# Antibody variants against a Kazal-like domain protein

The target was a Kazal-like domain-containing protein from Alphaproteobacteria, possibly a single domain of it.

Target sequence: MLKGLAGAAVLLLAACSSNGAGDADRVGIPTGETGGMCAGVAGVRCNNDFDYCAMPDGECRGIADAAGTCAKKPEACTRDYRPVCGCDGRTYSNACTAKAAGTSVAAEGPCGS

The binder was an antibody Fv, with a heavy chain (HC) and a light chain (LC).

Starting sequences: VH: QVQLQESGPGLVKPSETLSLTCTVSGFSLTDYSLHWVRQAPGKGLEWLGVIYQYYVTHYNTPFTSRLTISVDTSKNQFSLKLSSVTAADTAVYYCAREGDWPLDHWGQGTLVTVSS VL: EIVLTQSPDFQSVTPKEKVTITCRASQSAGNKLHWYQQKPDQSPKLLIKHASTLQSGIPSRFSGSGSGTDFTLTINSLEAEDAATYYCQQGFLLPDTFGQGTKLEIK

Predicted structure:
């Protein structure tokens, strides 16, 4: 599991660390824990059922073994309809509802558009 | 010209599945979302769920395990199925159209009584 | 979820009076707060959308105001036909929610 520190997930951790005192050890966060690596070569899932594997938009499509970072699922989403295709191949009403269902966004628009 | 009409059996036995149809006309199913709302006798309105374009659904939390909303575009029909019903599910059931956020057109409603 | 609390639950009113109904949201609904009128044995009818926009075909004596958490429906010079139950509804956050309703009766 050596690639987790080099993946796109590291960029997400850096954004989350903006002046936060509790982020001192993100590079050392165990794979699968909140803030740690998920997916990648080993296909690691997030350990916490309230997390999802957050990937930059589109990276789950066409990038073999792309890595993400375990992040908390949204607890509430707006009702607006701006459909996205989730990384799980399902269409969601918006990006928030995809993430709340445990998937990142593969593309804007419904799947198969 | 926009019309929505609920239909289905008026009486359902406890533990069975309540099944309703909403037949629509005067608008395209591909442009609008449909909501189901119910009202127990003498009570207020309770939102059940929505079906968006492309079969995307979202259900109110208490109903996620019992409720299915679907569409048959060839018949201009939306359907509601609510499984394992009890007397608490006795209500007038409405279908309503959402165009630009509010529920701007409603059906007349259909009373469903859950009784032994 | 956003809980909507209306006030009052019930009001007996004289024709031509001004009536004010409030709706308070437990957290911000932005401007996605809508008002419906329901007469006995009828389906709800949309009156006001997006907090303050009058729906086409609704008399101008109805108006709405507010944003965020505090919303008001006003009937300026009540008519006998306005006896009904009024509901606020938010469609901002899933799940959609309704207020408990305000019943207006004519004295």
């Amino acid at each position: 599991m050596l690639k987790g520190l080099a993946g796109a997930a590291v960029l997400l951790l850096a954004a989350c660390s903006s002046n936060g005192a509790g982020d001192a050890d993100r590079v050392g966060i165990p794979t699968g824990e909140t803030g740690g690596m998920c997916a990648g070569v080993a296909g690691v899932r997030c350990n916490n059922d309230f997390d999802y594997c957050a990937m930059p938009d589109g990276e789950c499509r066409g990038i073999a073994d792309a890595a993400g970072t375990c992040a908390k699922k949204p607890e509430a989403c707006t009702r607006d309809y701006r459909p996205v295709c989730g990384c799980d191949g399902r269409t969601y009403s918006n990006a928030c509802t995809a993430k709340a269902a445990g998937t990142s966004v593969a593309a804007e628009g419904p799947c198969g558009s | 010209q926009v019309q929505l009409q609920e239909s289905g059996p008026g009486l359902v036995k406890p533990s069975e599945t309540l099944s309703l149809t909403c037949t629509v006309s005067g608008f395209s199913l591909t442009d609008y979302s449909l909501h189901w709302v119910r009202q127990a006798p003498g009570k207020g309105l309770e939102w059940l769920g929505v079906i968006y374009q492309y079969y995307v659904t979202h259900y109110n939390t208490p109903f996620t395990s019992r409720l299915t909303i679907s569409v048959d575009t060839s018949k201009n029909q939306f359907s509601l199925k609510l499984s394992s019903v009890t007397a608490a599910d006795t209500a007038v059931y409405y279908c309503a159209r959402e165009g630009d956020w509010p529920l701007d057109h409603w059906g007349q409603g259909t009373l469903v009584t859950v009784s032994s | 979820e956003i809980v909507l609390t209306q006030s009052p639950d019930f009001q007996s009113v004289t024709p031509k009076e001004k009536v004010t109904i409030t709706c308070r949201a437990s957290q911000s609904a932005g401007n996605k707060l809508h008002w419906y009128q329901q007469k006995p044995d009828q389906s709800p009818k949309l009156l006001i959308k997006h907090a303050s926009t009058l729906q086409s075909g609704i008399p101008s004596r109805f108006s709405g105001s507010g944003s965020g958490t505090d919303f008001t429906l006003t009937i300026n010079s009540l008519e006998a036909e306005d006896a009904a139950t009024y509901y606020c509804q938010q469609g901002f956050l899933l799940p959609d929610t309704f207020g408990q309703g305000t019943k207006l009766e004519i004295k």

The site comprised loop residues Ala76 to Arg79, Tyr81, Ser93 and Pro110, strand residues Thr91 and Tyr92, and helical Thr97. Antibody residues are labelled HC or LC and numbered sequentially along each chain; unlabelled residues belong to the target.

All structures and binding effects here were computed, and would need experiments to confirm them. Each design was built on and compared with the best so far, called the reference, initially the starting Fv.

## Design 1: HC V56N / LC F92N

Asparagine replaced HC Val56, which rested against Thr91, Tyr92 and Ser93, and LC Phe92, which contacted Thr78 and shared a backbone hydrogen bond with Arg79. Predicted binding was reduced. The complex could not be modelled reliably; lost hydrophobic contact at either position may have been responsible.

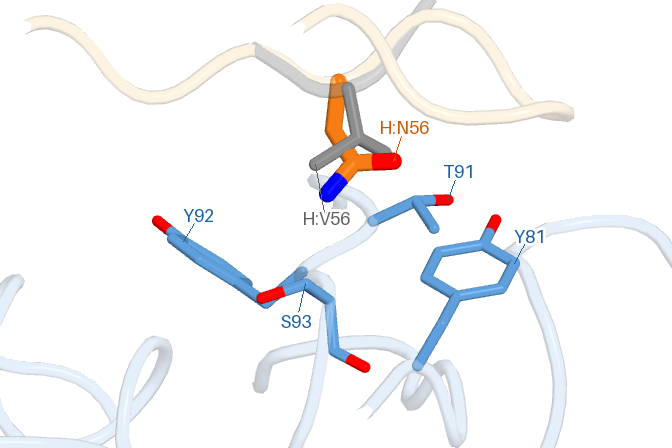
HC V56N overlaid on the reference pose near target Tyr81, Thr91, Tyr92 and Ser93, with the old side chain gray, the new one orange and target residues blue. In every panel, a dashed line is a polar contact in that particular model; some don't hold up in repeat predictions, and the text doesn't count them.

## Design 2: LC G91A

LC Gly91, which only grazed Arg79, gained a methyl group. Predicted binding was essentially unchanged, and the reference stayed. Alanine made equally faint contact, suggesting room for a small side chain that contributed little.

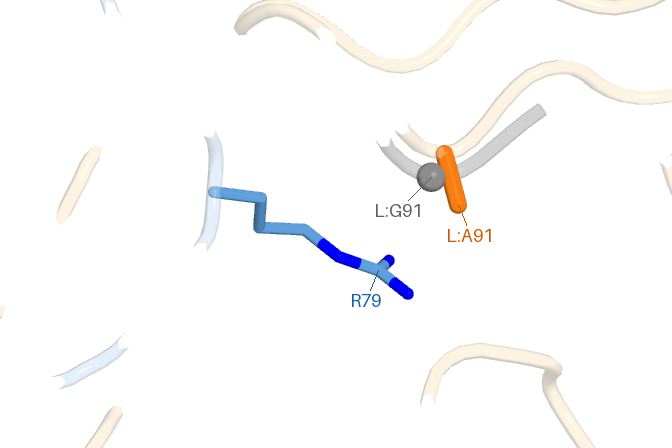
LC G91A beside target Arg79.

## Design 3: LC L94M

Methionine replaced LC Leu94, which lay against Arg79 and formed a backbone hydrogen bond with Cys77. The calculation disfavored this edit. No dependable binding geometry emerged, but flexible, unbranched methionine may have supported the backbone pairing less well.

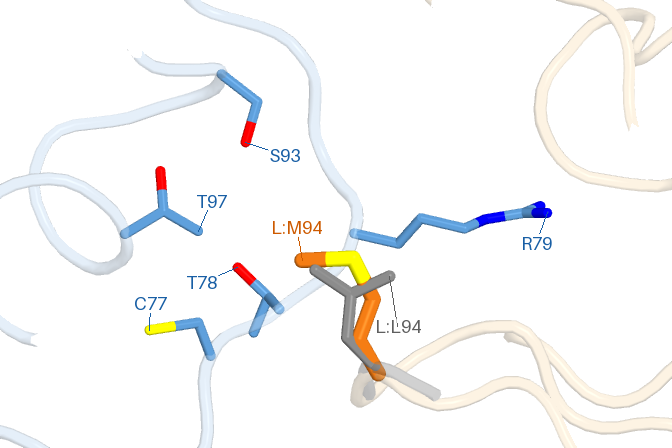
LC L94M among target Cys77, Thr78, Arg79, Ser93 and Thr97.

## Design 4: HC Y52G / LC D96G

Both positions became glycine. HC Tyr52 had hydrogen-bonded to the Arg79 backbone and contacted Tyr81 and Ser93, while LC Asp96 had formed a salt bridge with Arg79. The design was a poorer predicted binder, and its placement was uncertain. Losing the ring, losing the charge or loosening the loops could each have contributed.

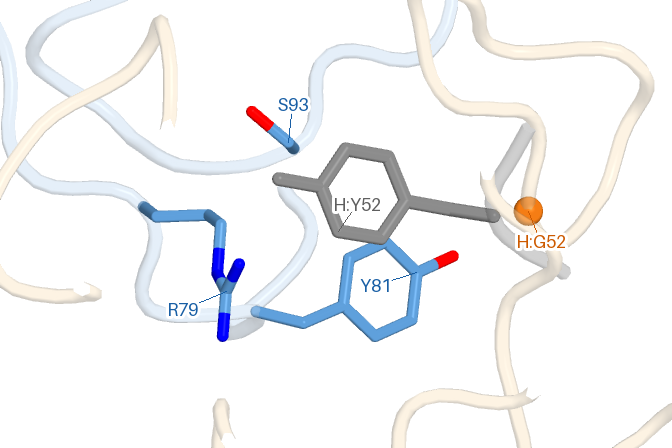
HC Y52G overlaid on the reference pose near target Arg79, Tyr81 and Ser93.

## Design 5: HC Y54I / LC L94H

Isoleucine replaced HC Tyr54, which leaned on Pro110, and histidine replaced LC Leu94 beside Cys77 and Arg79. The pair was predicted to impair binding. With no trustworthy complex, the cause remained open: aromatic rings often suit proline, and polar histidine may have been a poor substitute for leucine.

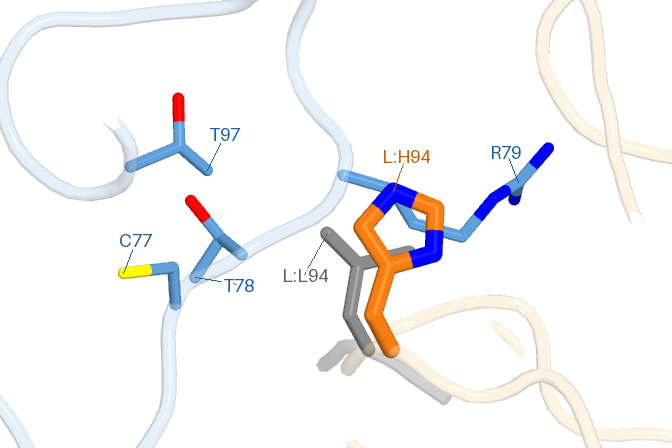
LC L94H near target Cys77, Thr78, Arg79 and Thr97.

## Design 6: HC Q53P

Proline replaced HC Gln53, which contacted Tyr81 and hydrogen-bonded to it through its own backbone. The modelled interface improved, and this design became the reference. Both interactions persisted, so they did not explain the gain. Proline restricts backbone rotation and may have held the loop in a suitable shape.

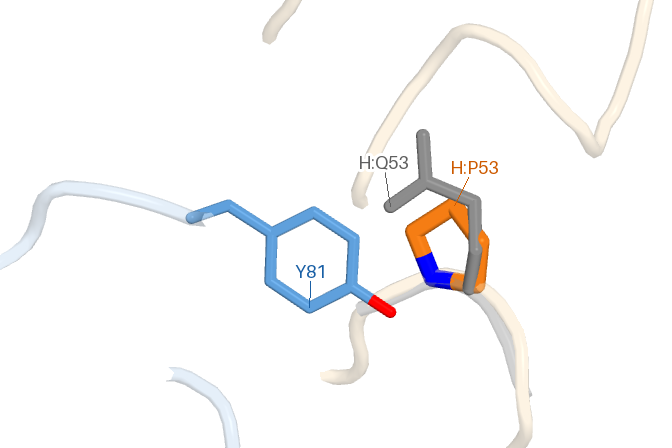
HC Q53P beside target Tyr81.

## Design 7: HC Y52I/P53S

Isoleucine replaced HC Tyr52, which touched Tyr81 and Ser93 and now hydrogen-bonded to both the backbone and side chain of Arg79. Serine replaced HC Pro53 beside Tyr81. Predicted binding was greatly reduced, and no convincing complex formed in the model. Removing the tyrosine's interactions, the proline's rigidity or both was the likely cause.

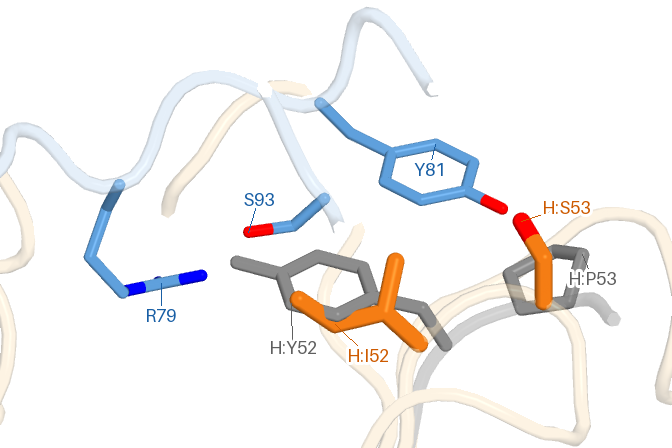
HC Y52I/P53S overlaid on the reference pose near target Arg79, Tyr81 and Ser93.

## Design 8: HC L103F

HC Leu103, which had no consistent target contact, became phenylalanine. The calculation showed no clear preference, so leucine was retained. The larger ring just reached Arg79, apparently too lightly to matter.

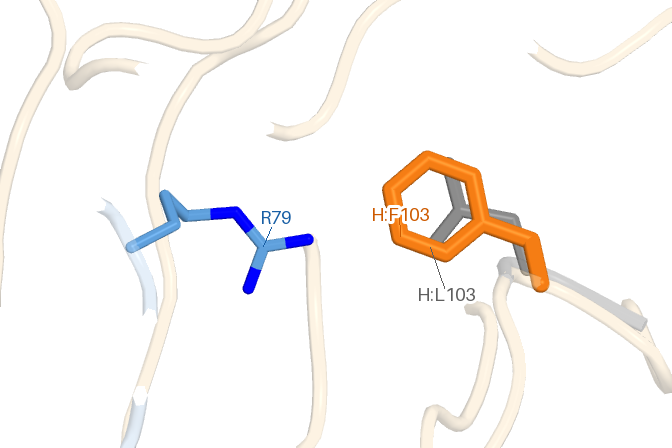
HC L103F near target Arg79.

## Design 9: LC G91A

Alanine again replaced LC Gly91 at the edge of Arg79, this time with HC Pro53 present. Predicted binding stayed about level, and the edit was not kept. Contact remained marginal, again suggesting that a methyl group was simply tolerated.

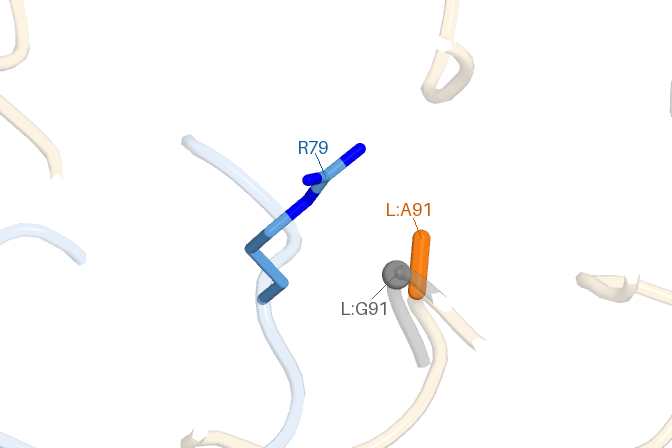
LC G91A next to target Arg79.

## Design 10: HC Y54R/V56L

Arginine replaced HC Tyr54 against Pro110, and leucine replaced HC Val56 against Thr91, Tyr92 and Ser93. The modelled interface deteriorated. Both positions kept their partners, and contacts even appeared between HC Tyr52 and Arg79 and between LC Leu94 and Thr78. Contacts therefore did not explain the result, though the original shapes may have fitted better.

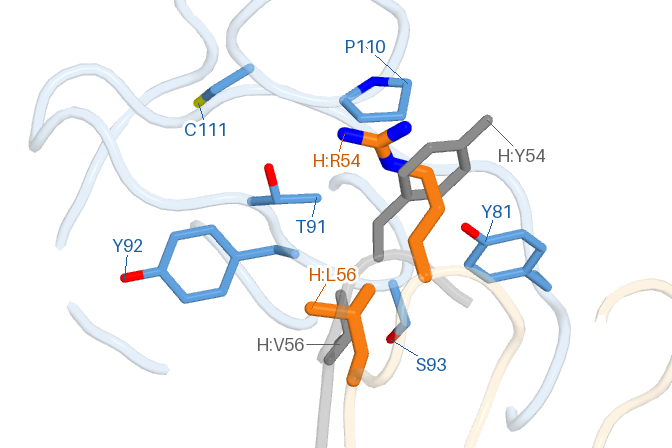
HC Y54R/V56L near target Tyr81, Thr91, Tyr92, Ser93 and Pro110.

## Design 11: LC D96L

LC Asp96, a salt-bridge partner of Arg79, became leucine. This edit was strongly disfavored by the calculation. The antibody could not be placed with confidence, probably because a hydrocarbon side chain cannot balance arginine's charge or accept its hydrogen bonds.

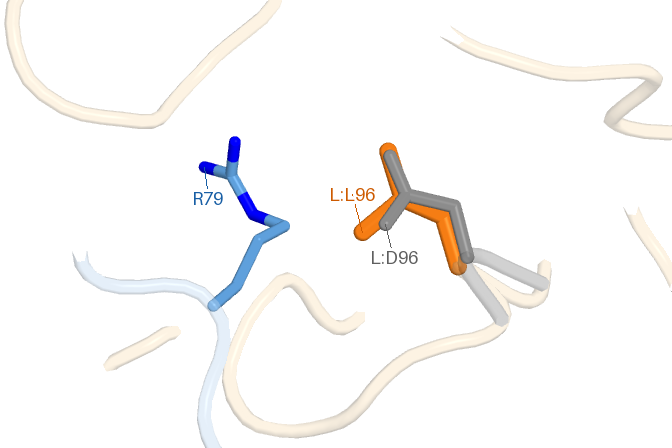
LC D96L beside target Arg79.

## Design 12: HC Y52V

Valine replaced HC Tyr52, which hydrogen-bonded to Arg79 and lay against Tyr81 and Ser93. The result was a much poorer predicted binder, without a reliable bound structure. Valine lacks tyrosine's reach, ring and hydroxyl, as do glycine and isoleucine, so one explanation could cover all three substitutions.

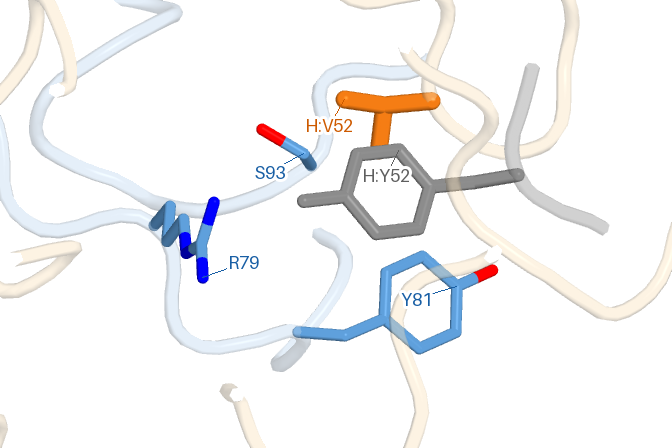
HC Y52V near target Arg79, Tyr81 and Ser93.

## Design 13: LC L94I

LC Leu94, backbone-paired with Cys77 and touching Arg79, became its isomer isoleucine. Predicted binding was improved, and the edit joined HC Q53P in the reference. LC Ile94 kept both interactions and added contact with Thr78. Branching nearer the backbone, which leucine, methionine and histidine lack, may have steadied the pairing and improved the fit.

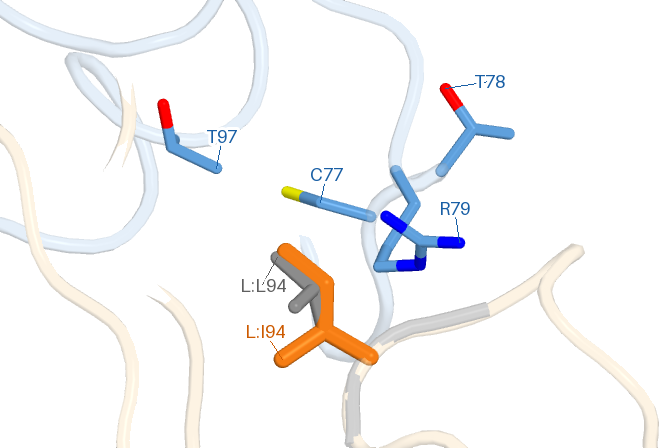
LC L94I among target Cys77, Thr78, Arg79 and Thr97.

## Design 14: LC L93V

LC Leu93, which sat against Thr78, was shortened to valine. The modelled interface deteriorated sharply. Valine merely brushed Ala76, Cys77 and Thr78, suggesting that leucine's reach mattered. A new hydrogen bond from the LC Gly91 backbone to Arg79 did not compensate.

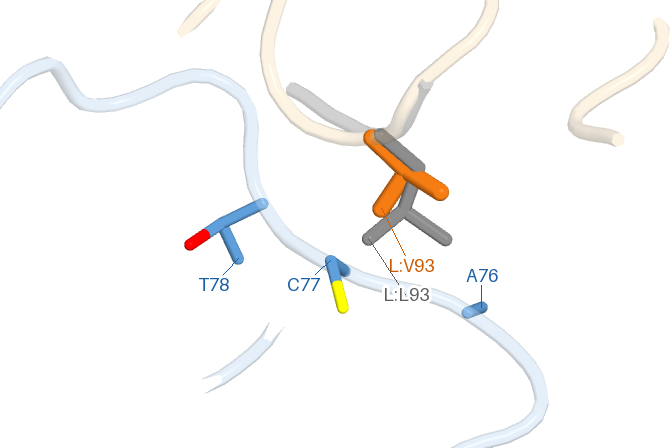
LC L93V near target Ala76, Cys77 and Thr78.

## Design 15: LC G91W

Tryptophan replaced LC Gly91, which scarcely reached Arg79. The edit was predicted to impair binding. The new ring pressed against Arg79, but HC Trp101 lost its backbone hydrogen bond to Arg79 and its contact with Asp80. The added bulk probably disturbed neighbouring residues.

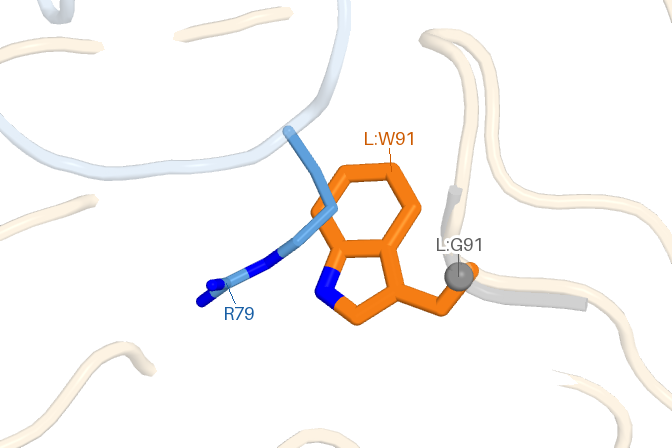
LC G91W beside target Arg79.

## Design 16: HC W101L / LC G91A

Leucine replaced HC Trp101, which contacted Arg79 and Asp80 and hydrogen-bonded to Arg79 through its own backbone. Alanine replaced LC Gly91, on the fringe of Arg79. The calculation favored the pair, which became the reference.

Both new residues only skimmed Arg79, while HC Tyr52 regained a hydrogen bond to it that the preceding reference lacked. Less bulk may have let the arginine settle differently. LC G91A alone had been neutral in earlier backgrounds, but HC W101L was never tested alone, so neither could take sole credit.

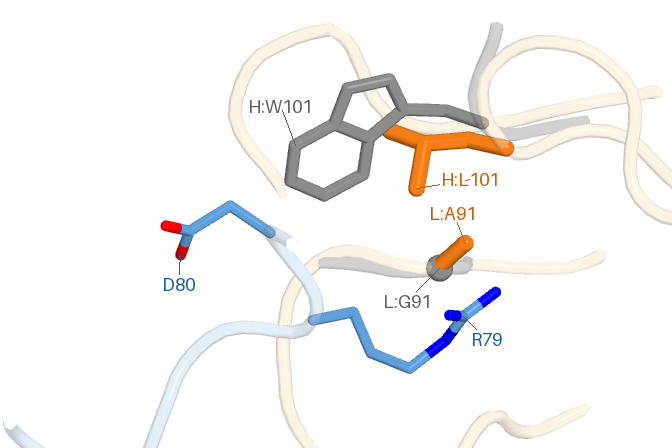
HC W101L / LC G91A near target Arg79 and Asp80.

## Design 17: HC V56N / LC A91E

Asparagine replaced HC Val56 against Thr91, Tyr92 and Ser93, and glutamate replaced LC Ala91, which lightly touched Arg79. Predicted binding was greatly reduced. HC Asn56 retained only Thr91, and LC Glu91 formed no salt bridge. Hydrogen bonds disappeared between HC Tyr52 and the Arg79 backbone, the HC Pro53 backbone and Tyr81, and HC His58 and Ser93. Either edit may have shifted this HC loop.

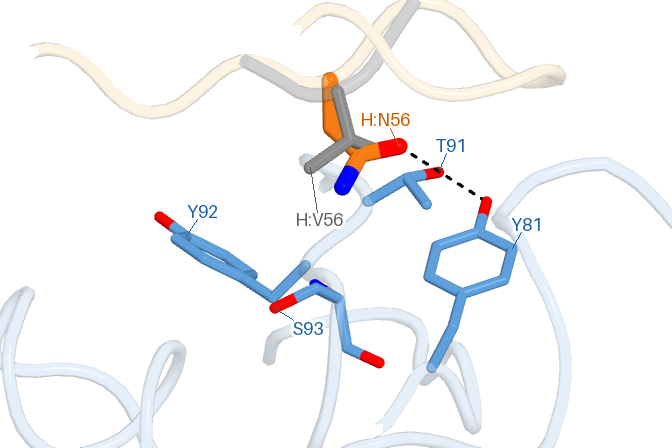
HC V56N near target Tyr81, Thr91, Tyr92 and Ser93.

## HC Q53P/W101L with LC G91A/L94I

Design 16 was the best overall and a far better predicted binder than the start, although its modelled interface carried only moderate confidence.

Final sequences: VH: QVQLQESGPGLVKPSETLSLTCTVSGFSLTDYSLHWVRQAPGKGLEWLGVIYPYYVTHYNTPFTSRLTISVDTSKNQFSLKLSSVTAADTAVYYCAREGDLPLDHWGQGTLVTVSS VL: EIVLTQSPDFQSVTPKEKVTITCRASQSAGNKLHWYQQKPDQSPKLLIKHASTLQSGIPSRFSGSGSGTDFTLTINSLEAEDAATYYCQQAFLIPDTFGQGTKLEIK

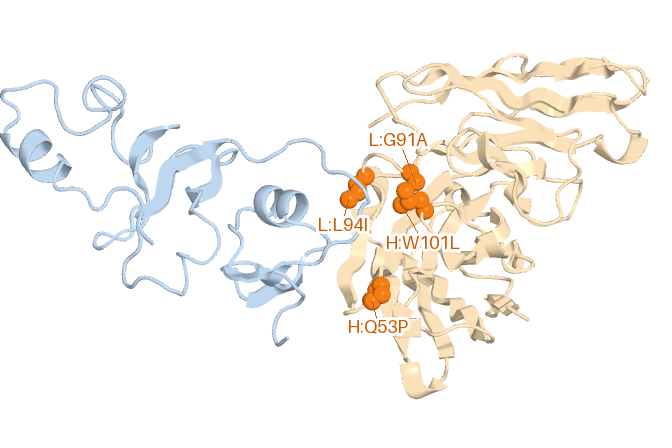
The final complex, with the target pale blue, the binder pale orange and side chains differing from the start as orange spheres.

## What this target wants from a binder

The predictions favored an interface centred on target Arg79, with salt bridges from acidic HC Glu98 and LC Asp96 and hydrogen bonds from HC Tyr52, which also contacted Tyr81 and Ser93. Hydrophobic LC Phe92, LC Leu93 and LC Ile94 gathered around Thr78, flanked by backbone pairing with Cys77 and Arg79.

Rigid HC Pro53 was favored beside Tyr81. The best model retained aromatic HC Tyr54 on Pro110, compact HC Val56 on Thr91 to Ser93, and HC His58 at Ser93 and Thr97, though no single edit isolated their contributions. Aliphatic HC Leu101 and small LC Ala91 were favored together.

The calculations argued against removing the tyrosine at HC 52 or the acid at LC 96, shortening LC 93, placing methionine at LC 94 or crowding LC 91. Paired edits also cast doubt on asparagine at HC 56. Extra contacts alone did not ensure better predicted binding.